# Nanobody substitutions against an HTH cro/C1-type domain protein

The nanobody covers a mostly helical surface of its target, an HTH cro/C1-type domain-containing protein from Methanosarcinales. Acidic and basic side chains lie there alongside aromatic ones.

Target: MKPTCEIMVQKVLPAIRAELARSMMTDHGCTQQQVADILGLSRAAVSQYVSAKRGAEVGFSEDTIEEIKRFATQLVNNSSDKVLTEGMCNVCKFVQRSGWLYKNVPGAEYCILCKSDEED

Starting nanobody: QVQLVESGGGLVQAGGSLRLSCTASGRTSSILIMAWFRQAPGKEREFLATVILRSDKTYYMDSVKGRFTISRDKGKNTVYLQMDSLKPEDTAVYYCTALLYGPPLYDYWGQGTQVTVSS

Folding the sequences together gives this model.
């Protein structure tokens, strides 16, 4: 796995989950159990994301936060494994294309964590 | 569907300048982000600069900040990469990319344009 992909898996994905959990609770009134059910996590993991400072060391731009909030709304309105998987992939693409990753991790290279739908 | 066409690459001496262009055609109203990457021989693709169309915010890799400038023509779905003070280390294939809104988000890449900087 390339170094950038390890960073995405180890740091960025958890930060996305933390922001999703916060948005689902704050903006949509979800309980921690509801967040856990929708995200496919344990309640303990959700509590860790919401209360811990993990992902806070990987701060997102305002544009990225807005995309995560849009994704949280989609999940609350239509929670399914497909919506969750596609949305996580979309946020990962956005993080890399908006330049956020490369500003925060000098020397990082583009990482493909999920297959793009090439023209179909 | 979106097609991206890069142009403006070529051979230039160290210290010189080039301006790359990338024109998007097709379903361009859905474009969220346009960005430039490059790939030098034997290396992975490297991010250079991005513009987020919704906010007009730009971001640059530190290695090119101050030397490269991304800009766009809002009416033509065209982005530019002005490259000044070129160095032999800038030799690479330069790629334009676009991220489009839609479920899912679609990620398009141009075919690339070669930039060669001679010492």
């Amino acid at each position: 796995m390339k170094p950038t992909c390890e960073i995405m898996v180890q740091k960025v994905l958890p930060a996305i989950r933390a922001e999703l959990a916060r948005s689902m609770m704050t903006d949509h009134g979800c309980t921690q159990q509801q967040v856990a059910d929708i995200l496919g996590l344990s309640r303990a993991a959700v509590s860790q994301y919401v209360s811990a400072k993990r992902g806070a060391e990987v701060g997102f731009s305002e544009d990225t936060i807005e995309e995560i909030k849009r994704f949280a709304t989609q999940l609350v309105n239509n929670s399914s494994d497909k919506v969750l998987t596609e949305g996580m992939c979309n946020v990962c693409k956005f993080v890399q294309r908006s330049g956020w990753l490369y500003k925060n991790v000098p020397g990082a290279e583009y990482c493909i964590l999920c297959k793009s739908d090439e023209e179909d | 569907q979106v097609q991206l066409v890069e142009s403006g690459g070529g051979l230039v001496q160290a210290g010189g300048s080039l301006r790359l262009s990338c024109t998007a055609s097709g379903r361009t109203s859905s474009i969220l982000i346009m960005a430039w990457f490059r790939q030098a021989p034997g290396k992975e693709r490297e991010f250079l600069a991005t513009v987020i169309l919704r906010s007009d915010k730009t971001y640059y890799m530190d290695s090119v900040k101050g030397r490269f400038t991304i800009s766009r023509d809002k009416g033509k779905n065209t982005v530019y990469l002005q490259m000044d003070s070129l160095k032999p280390e800038d030799t690479a294939v330069y790629y334009c990319t676009a991220l489009l809104y839609g479920p899912p988000l679609y990620d398009y890449w141009g075919q690339g344009t070669q930039v060669t900087v001679s010492s």

Numbering is sequential along each chain, with no antibody scheme applied. All structures and binding effects here are model predictions, not experimental findings. Each substitution is made in the nanobody, on the working design, meaning the best so far.

## L105M

Leu105 in CDR3 rests against target Asn90 and hydrogen-bonds through its backbone to Asn90 and Lys93. In the L105M variant, predicted recognition of the target is better. Methionine makes the same contacts, so they do not explain the gain. L105M enters the working design.

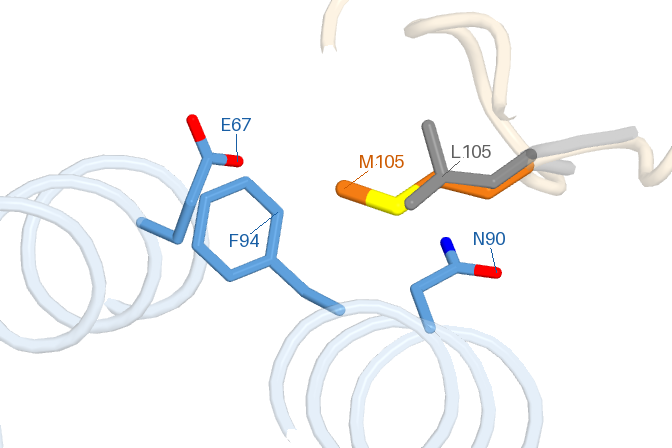
L105M beside target Glu67, Asn90 and Phe94, with the old side chain gray, the new one orange and target residues blue. Only one of the repeated predictions is pictured each time, with dashes for its possible hydrogen bonds; some don't hold up in repeat predictions, and the text doesn't count them.

## Y106K

Tyr106 in CDR3 has no lasting contact with the target. Compared with the working design, Y106K is predicted to be about equivalent. Lysine finds no partner either, which probably explains the tolerance. Tyr106 stays.

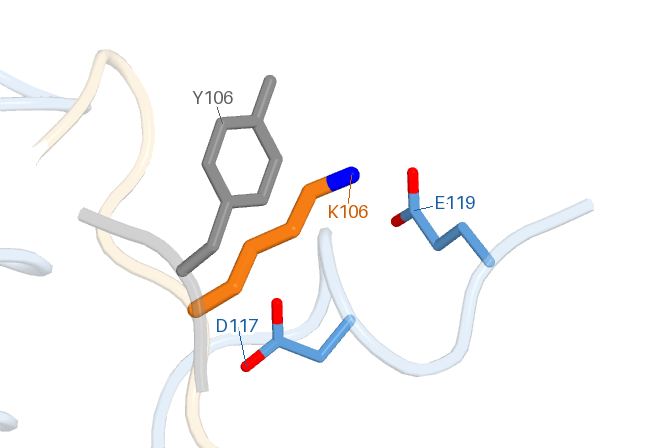
Y106K with target Asp117 and Glu119.

## Y108F

Tyr108 in CDR3 lies against target Glu119. The Y108F variant's modelled grip is about as tight as before. Without the hydroxyl that contact disappears, suggesting that it contributes little. Tyr108 is retained.

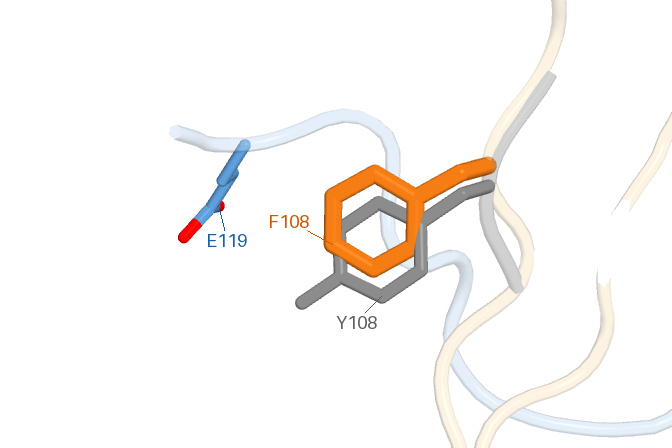
Y108F with target Glu119.

## Y101R

Tyr101 in CDR3 only grazes target Arg70 and Gln74. With Y101R, computed recognition improves. Arginine forms a salt bridge with target Glu67 and lies along Arg70, and the new ion pair apparently outweighs the nearby like charge. Y101R is carried forward.

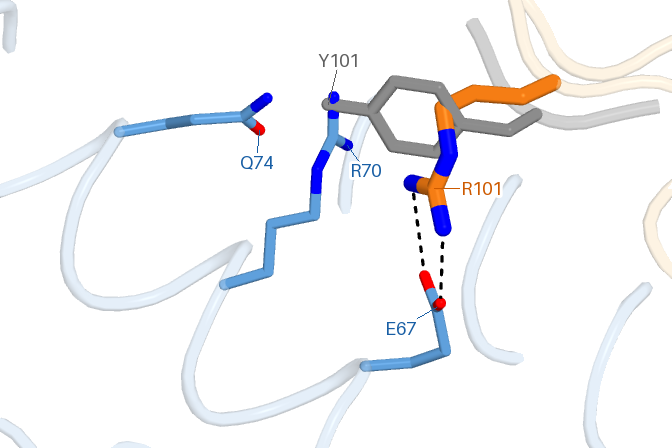
Y101R with target Glu67, Arg70 and Gln74.

## K57N and R101Y

Lys57 in CDR2 pairs with target Glu62, and Arg101 with target Glu67. Against the working design, the double variant is predicted to bind more weakly. Both salt bridges give way to hydrogen bonds, from Asn57 to target Asp63 and Tyr101 to target Gln74. Undoing Y101R could be enough to explain this, so the effect of K57N is unknown. Neither is kept.

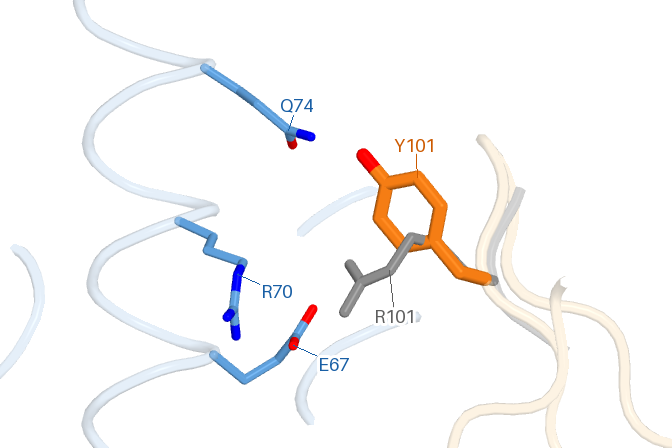
R101Y with target Glu67, Arg70 and Gln74.

## I33T

Ile33 in CDR1 nestles against target Phe94, Arg97 and Ser98. The I33T variant's predicted grip is looser. Threonine reaches only Phe94, and binder Arg54 loses its bridge to target Glu67. The smaller, more polar side chain probably underfills this patch, and Ile33 stays.

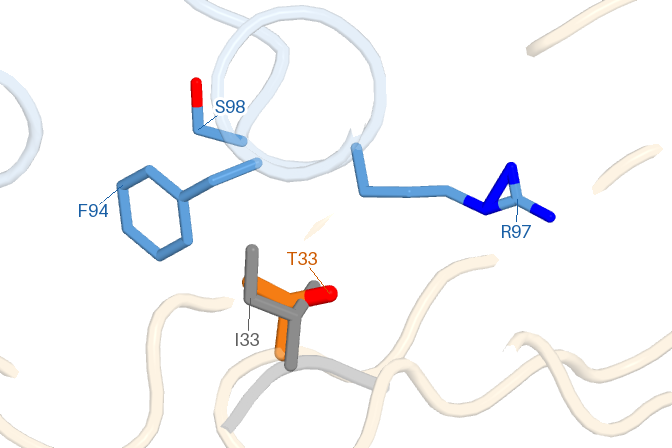
I33T with target Phe94, Arg97 and Ser98.

## D107N and Y108N

In CDR3, Asp107 forms a salt bridge with target Arg97 while sitting near target Asp117, and Tyr108 touches target Glu119. With both changed to asparagine, predicted recognition is far poorer. No reliable binding pose emerges, so contacts cannot show whether the lost charge, the lost ring or both are responsible. The pair is dropped.

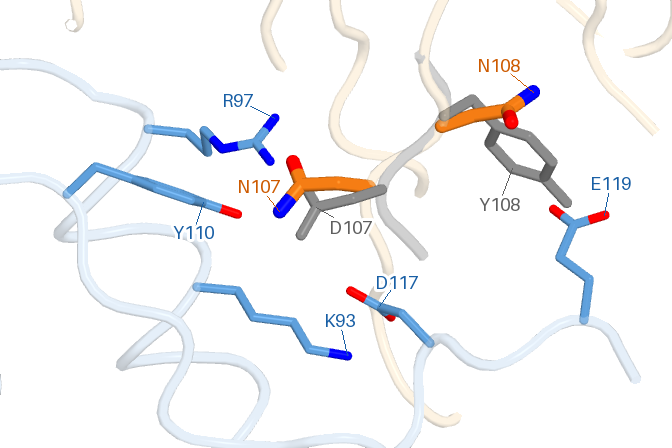
D107N and Y108N laid onto the earlier design's pose, with target Lys93, Arg97, Tyr110, Asp117 and Glu119.

## R101L

Arg101 bridges to target Glu67 and runs alongside Arg70. R101L is computed to bind more weakly than the working design. Leucine still meets Arg70 but cannot pair with Glu67, and the nanobody shifts on the target. Nonpolar contact alone seems insufficient here, so Arg101 remains.

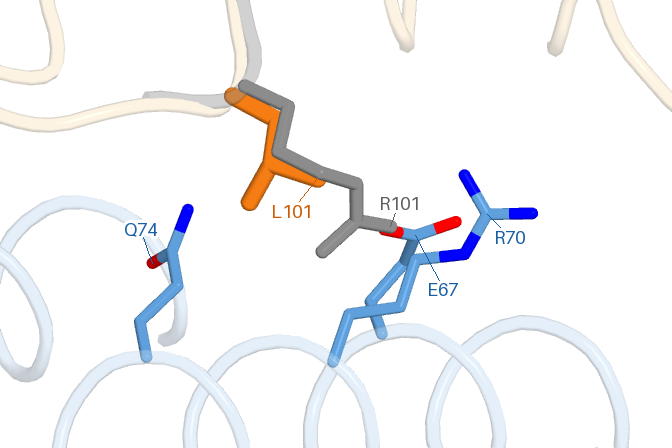
R101L with target Glu67, Arg70 and Gln74, the old binder laid onto the new pose.

## L99M and R101I

Leu99 in CDR3 sits against target Lys93, Phe94 and Arg97, while Arg101 pairs with target Glu67. This variant's modelled grip is far looser. Met99 keeps the leucine's partners, but Ile101 touches only target Arg70, and the pose moves. The missing salt bridge probably contributes, though the substitutions cannot be separated. Both are discarded.

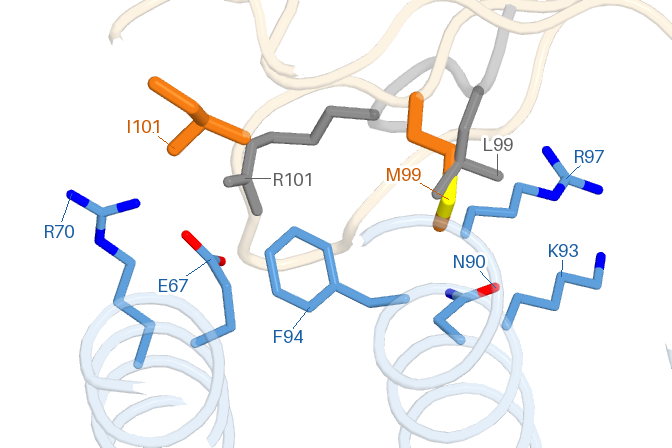
L99M and R101I with target Glu67, Arg70, Asn90, Lys93, Phe94 and Arg97.

## R54K

Arg54 in CDR2 forms salt bridges with target Asp63, Glu66 and Glu67. In the R54K variant, predicted recognition is essentially intact. Lysine pairs only with Glu66, suggesting that a positive charge near this acidic cluster may suffice, whatever its exact partners. Arg54 stays.

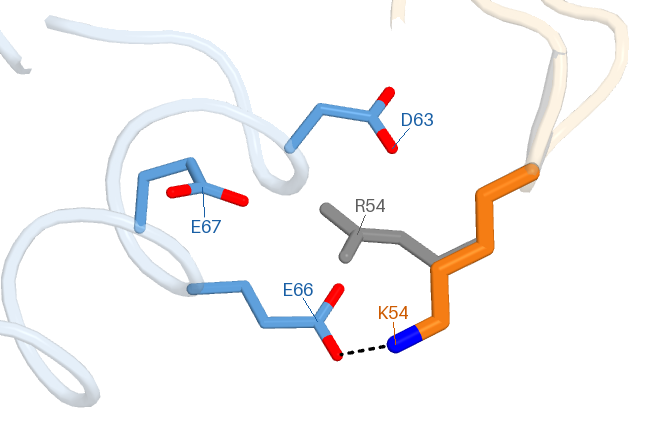
R54K with target Asp63, Glu66 and Glu67.

## M105L

In the working design, Met105 touches target Asn90 and Phe94, and its backbone bonds to Asn90 and Lys93. Relative to that design, M105L is predicted to be weaker. Leucine still touches Asn90 and now leans on Lys93, but loses Phe94 and the hydrogen bond to Lys93. Methionine's longer, unbranched chain may fit better, and it is retained.

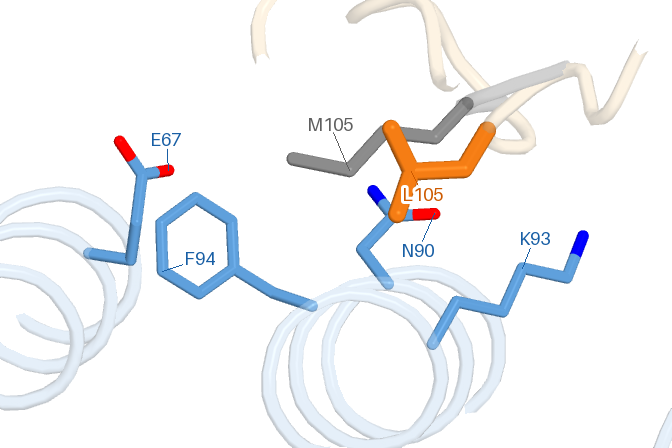
M105L with target Glu67, Asn90, Lys93 and Phe94.

## S29D and D107L

Ser29 in CDR1 makes no persistent target contact, while Asp107 pairs with target Arg97 near the like-charged Asp117. The double variant's computed grip is tighter. Asp29 also lacks a partner, and Leu107 rests on Arg97 without a salt bridge. Nonpolar packing and relief from Asp117 repulsion may repay that loss, but neither substitution is tested alone. Both join the working design.

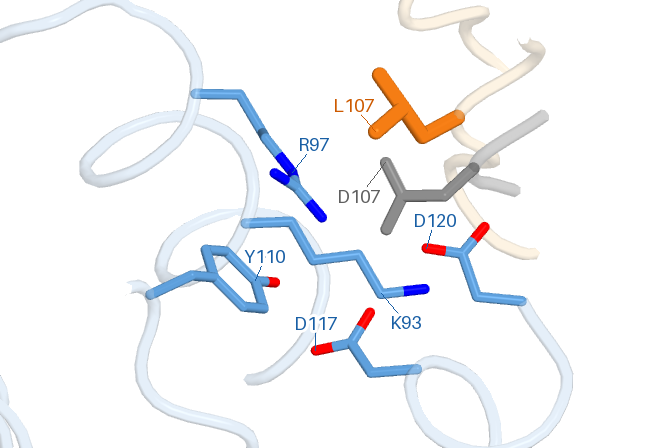
D107L with target Lys93, Arg97, Tyr110, Asp117 and Asp120.

## R101S

Arg101 still pairs with target Glu67 and lies against Arg70. In the R101S variant, modelled recognition is far poorer, and no dependable pose is found. Serine is short and uncharged, so it probably gives up both the ion pair and the packing that leucine preserved. Arg101 stays.

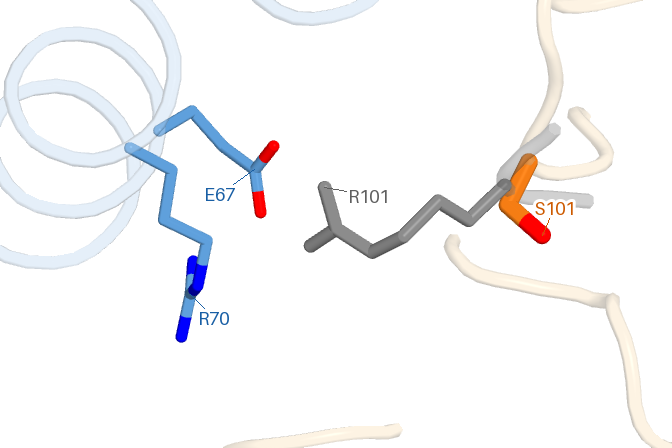
R101S with target Glu67 and Arg70.

## P103E

Pro103 in CDR3 just brushes target Glu86. P103E is predicted to be far weaker than the working design. Glutamate hydrogen-bonds to target Gln74 and Asn90 but brings a negative charge close to Glu86. Repulsion, loss of proline's hold on the loop shape, or both may outweigh the new bonds. Pro103 is kept.

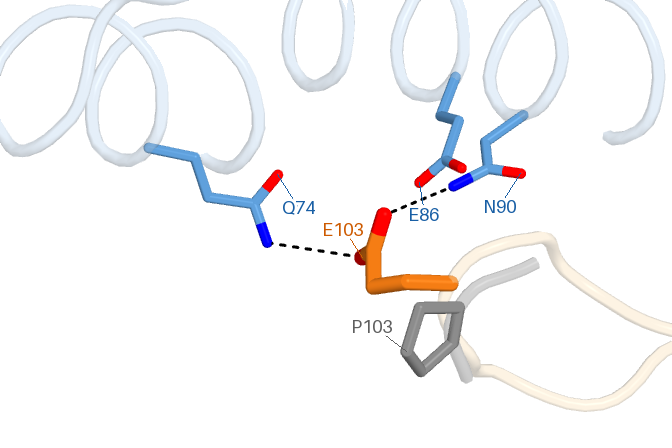
P103E with target Gln74, Glu86 and Asn90.

## I52K and R101W

Ile52 in CDR2 fits against target Asp63 and Ser98, and Arg101 holds target Glu67. This variant's expected grip is far looser, with no convincing pose. Lysine may put a charge into a snug spot, and tryptophan cannot form the salt bridge, but their shares are unknown. Neither is adopted.

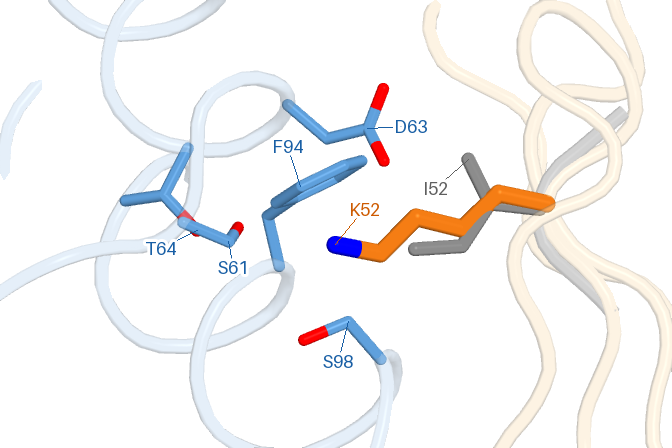
I52K laid onto the earlier design's pose, with target Ser61, Asp63, Thr64, Phe94 and Ser98.

## L99A

Leu99 lies against target Phe94 and Arg97. In the L99A variant, predicted recognition is far poorer, and the complex has no trustworthy pose. Alanine's methyl group probably leaves a gap at the heart of the interface. Leu99 stays.

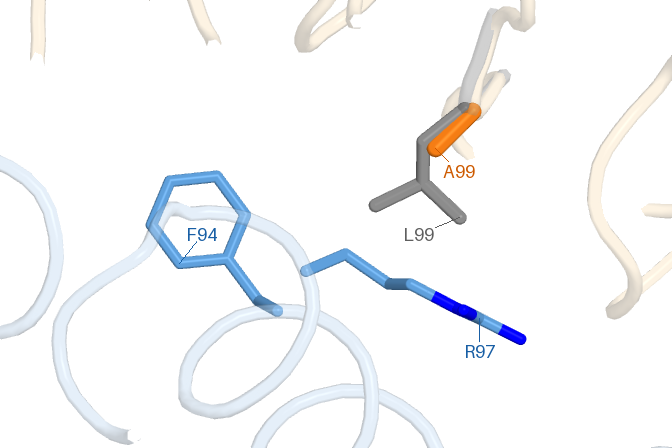
L99A laid onto the earlier design's pose, with target Phe94 and Arg97.

## The resulting design

The best design carries S29D, Y101R, L105M and D107L. It is predicted to bind far better than the starting nanobody, with moderate confidence in the modelled interface.

Final nanobody: QVQLVESGGGLVQAGGSLRLSCTASGRTDSILIMAWFRQAPGKEREFLATVILRSDKTYYMDSVKGRFTISRDKGKNTVYLQMDSLKPEDTAVYYCTALLRGPPMYLYWGQGTQVTVSS

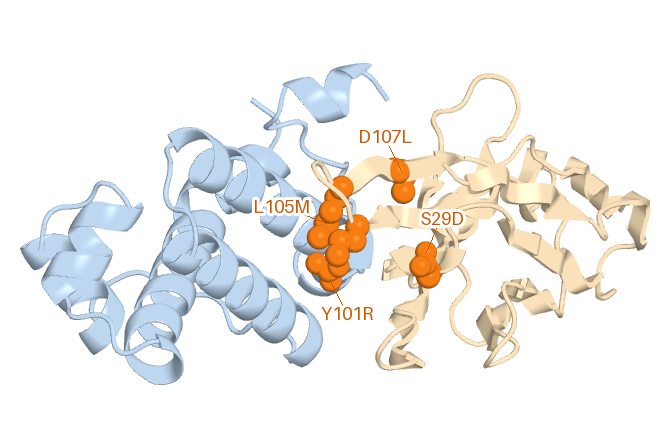
The final complex, with the target pale blue, the binder pale orange and side chains that differ from the start as orange spheres.

## What this target wants from a binder

The predictions favor substantial nonpolar side chains over target Phe94, Arg97 and Ser98, supplied by binder Ile33 and Leu99. Methionine is preferred to leucine at binder position 105, beside target Asn90 and Phe94. Binder Leu107 can cover target Arg97 without a salt bridge, though it is only assessed together with Asp29.

The acidic stretch from target Glu62 to Glu67 appears to favor positive partners. Arginine is the best residue tried at binder position 101, where it reaches target Glu67, while position 54 accepts arginine or lysine. Binder Ile52 and Lys57 also contact this stretch, but neither is varied alone.

The predictions argue against shrinking binder residues 33 or 99, placing an uncharged residue at 101, or replacing Pro103 with glutamate beside target Glu86. Lysine at binder position 106 and phenylalanine at 108 make little predicted difference.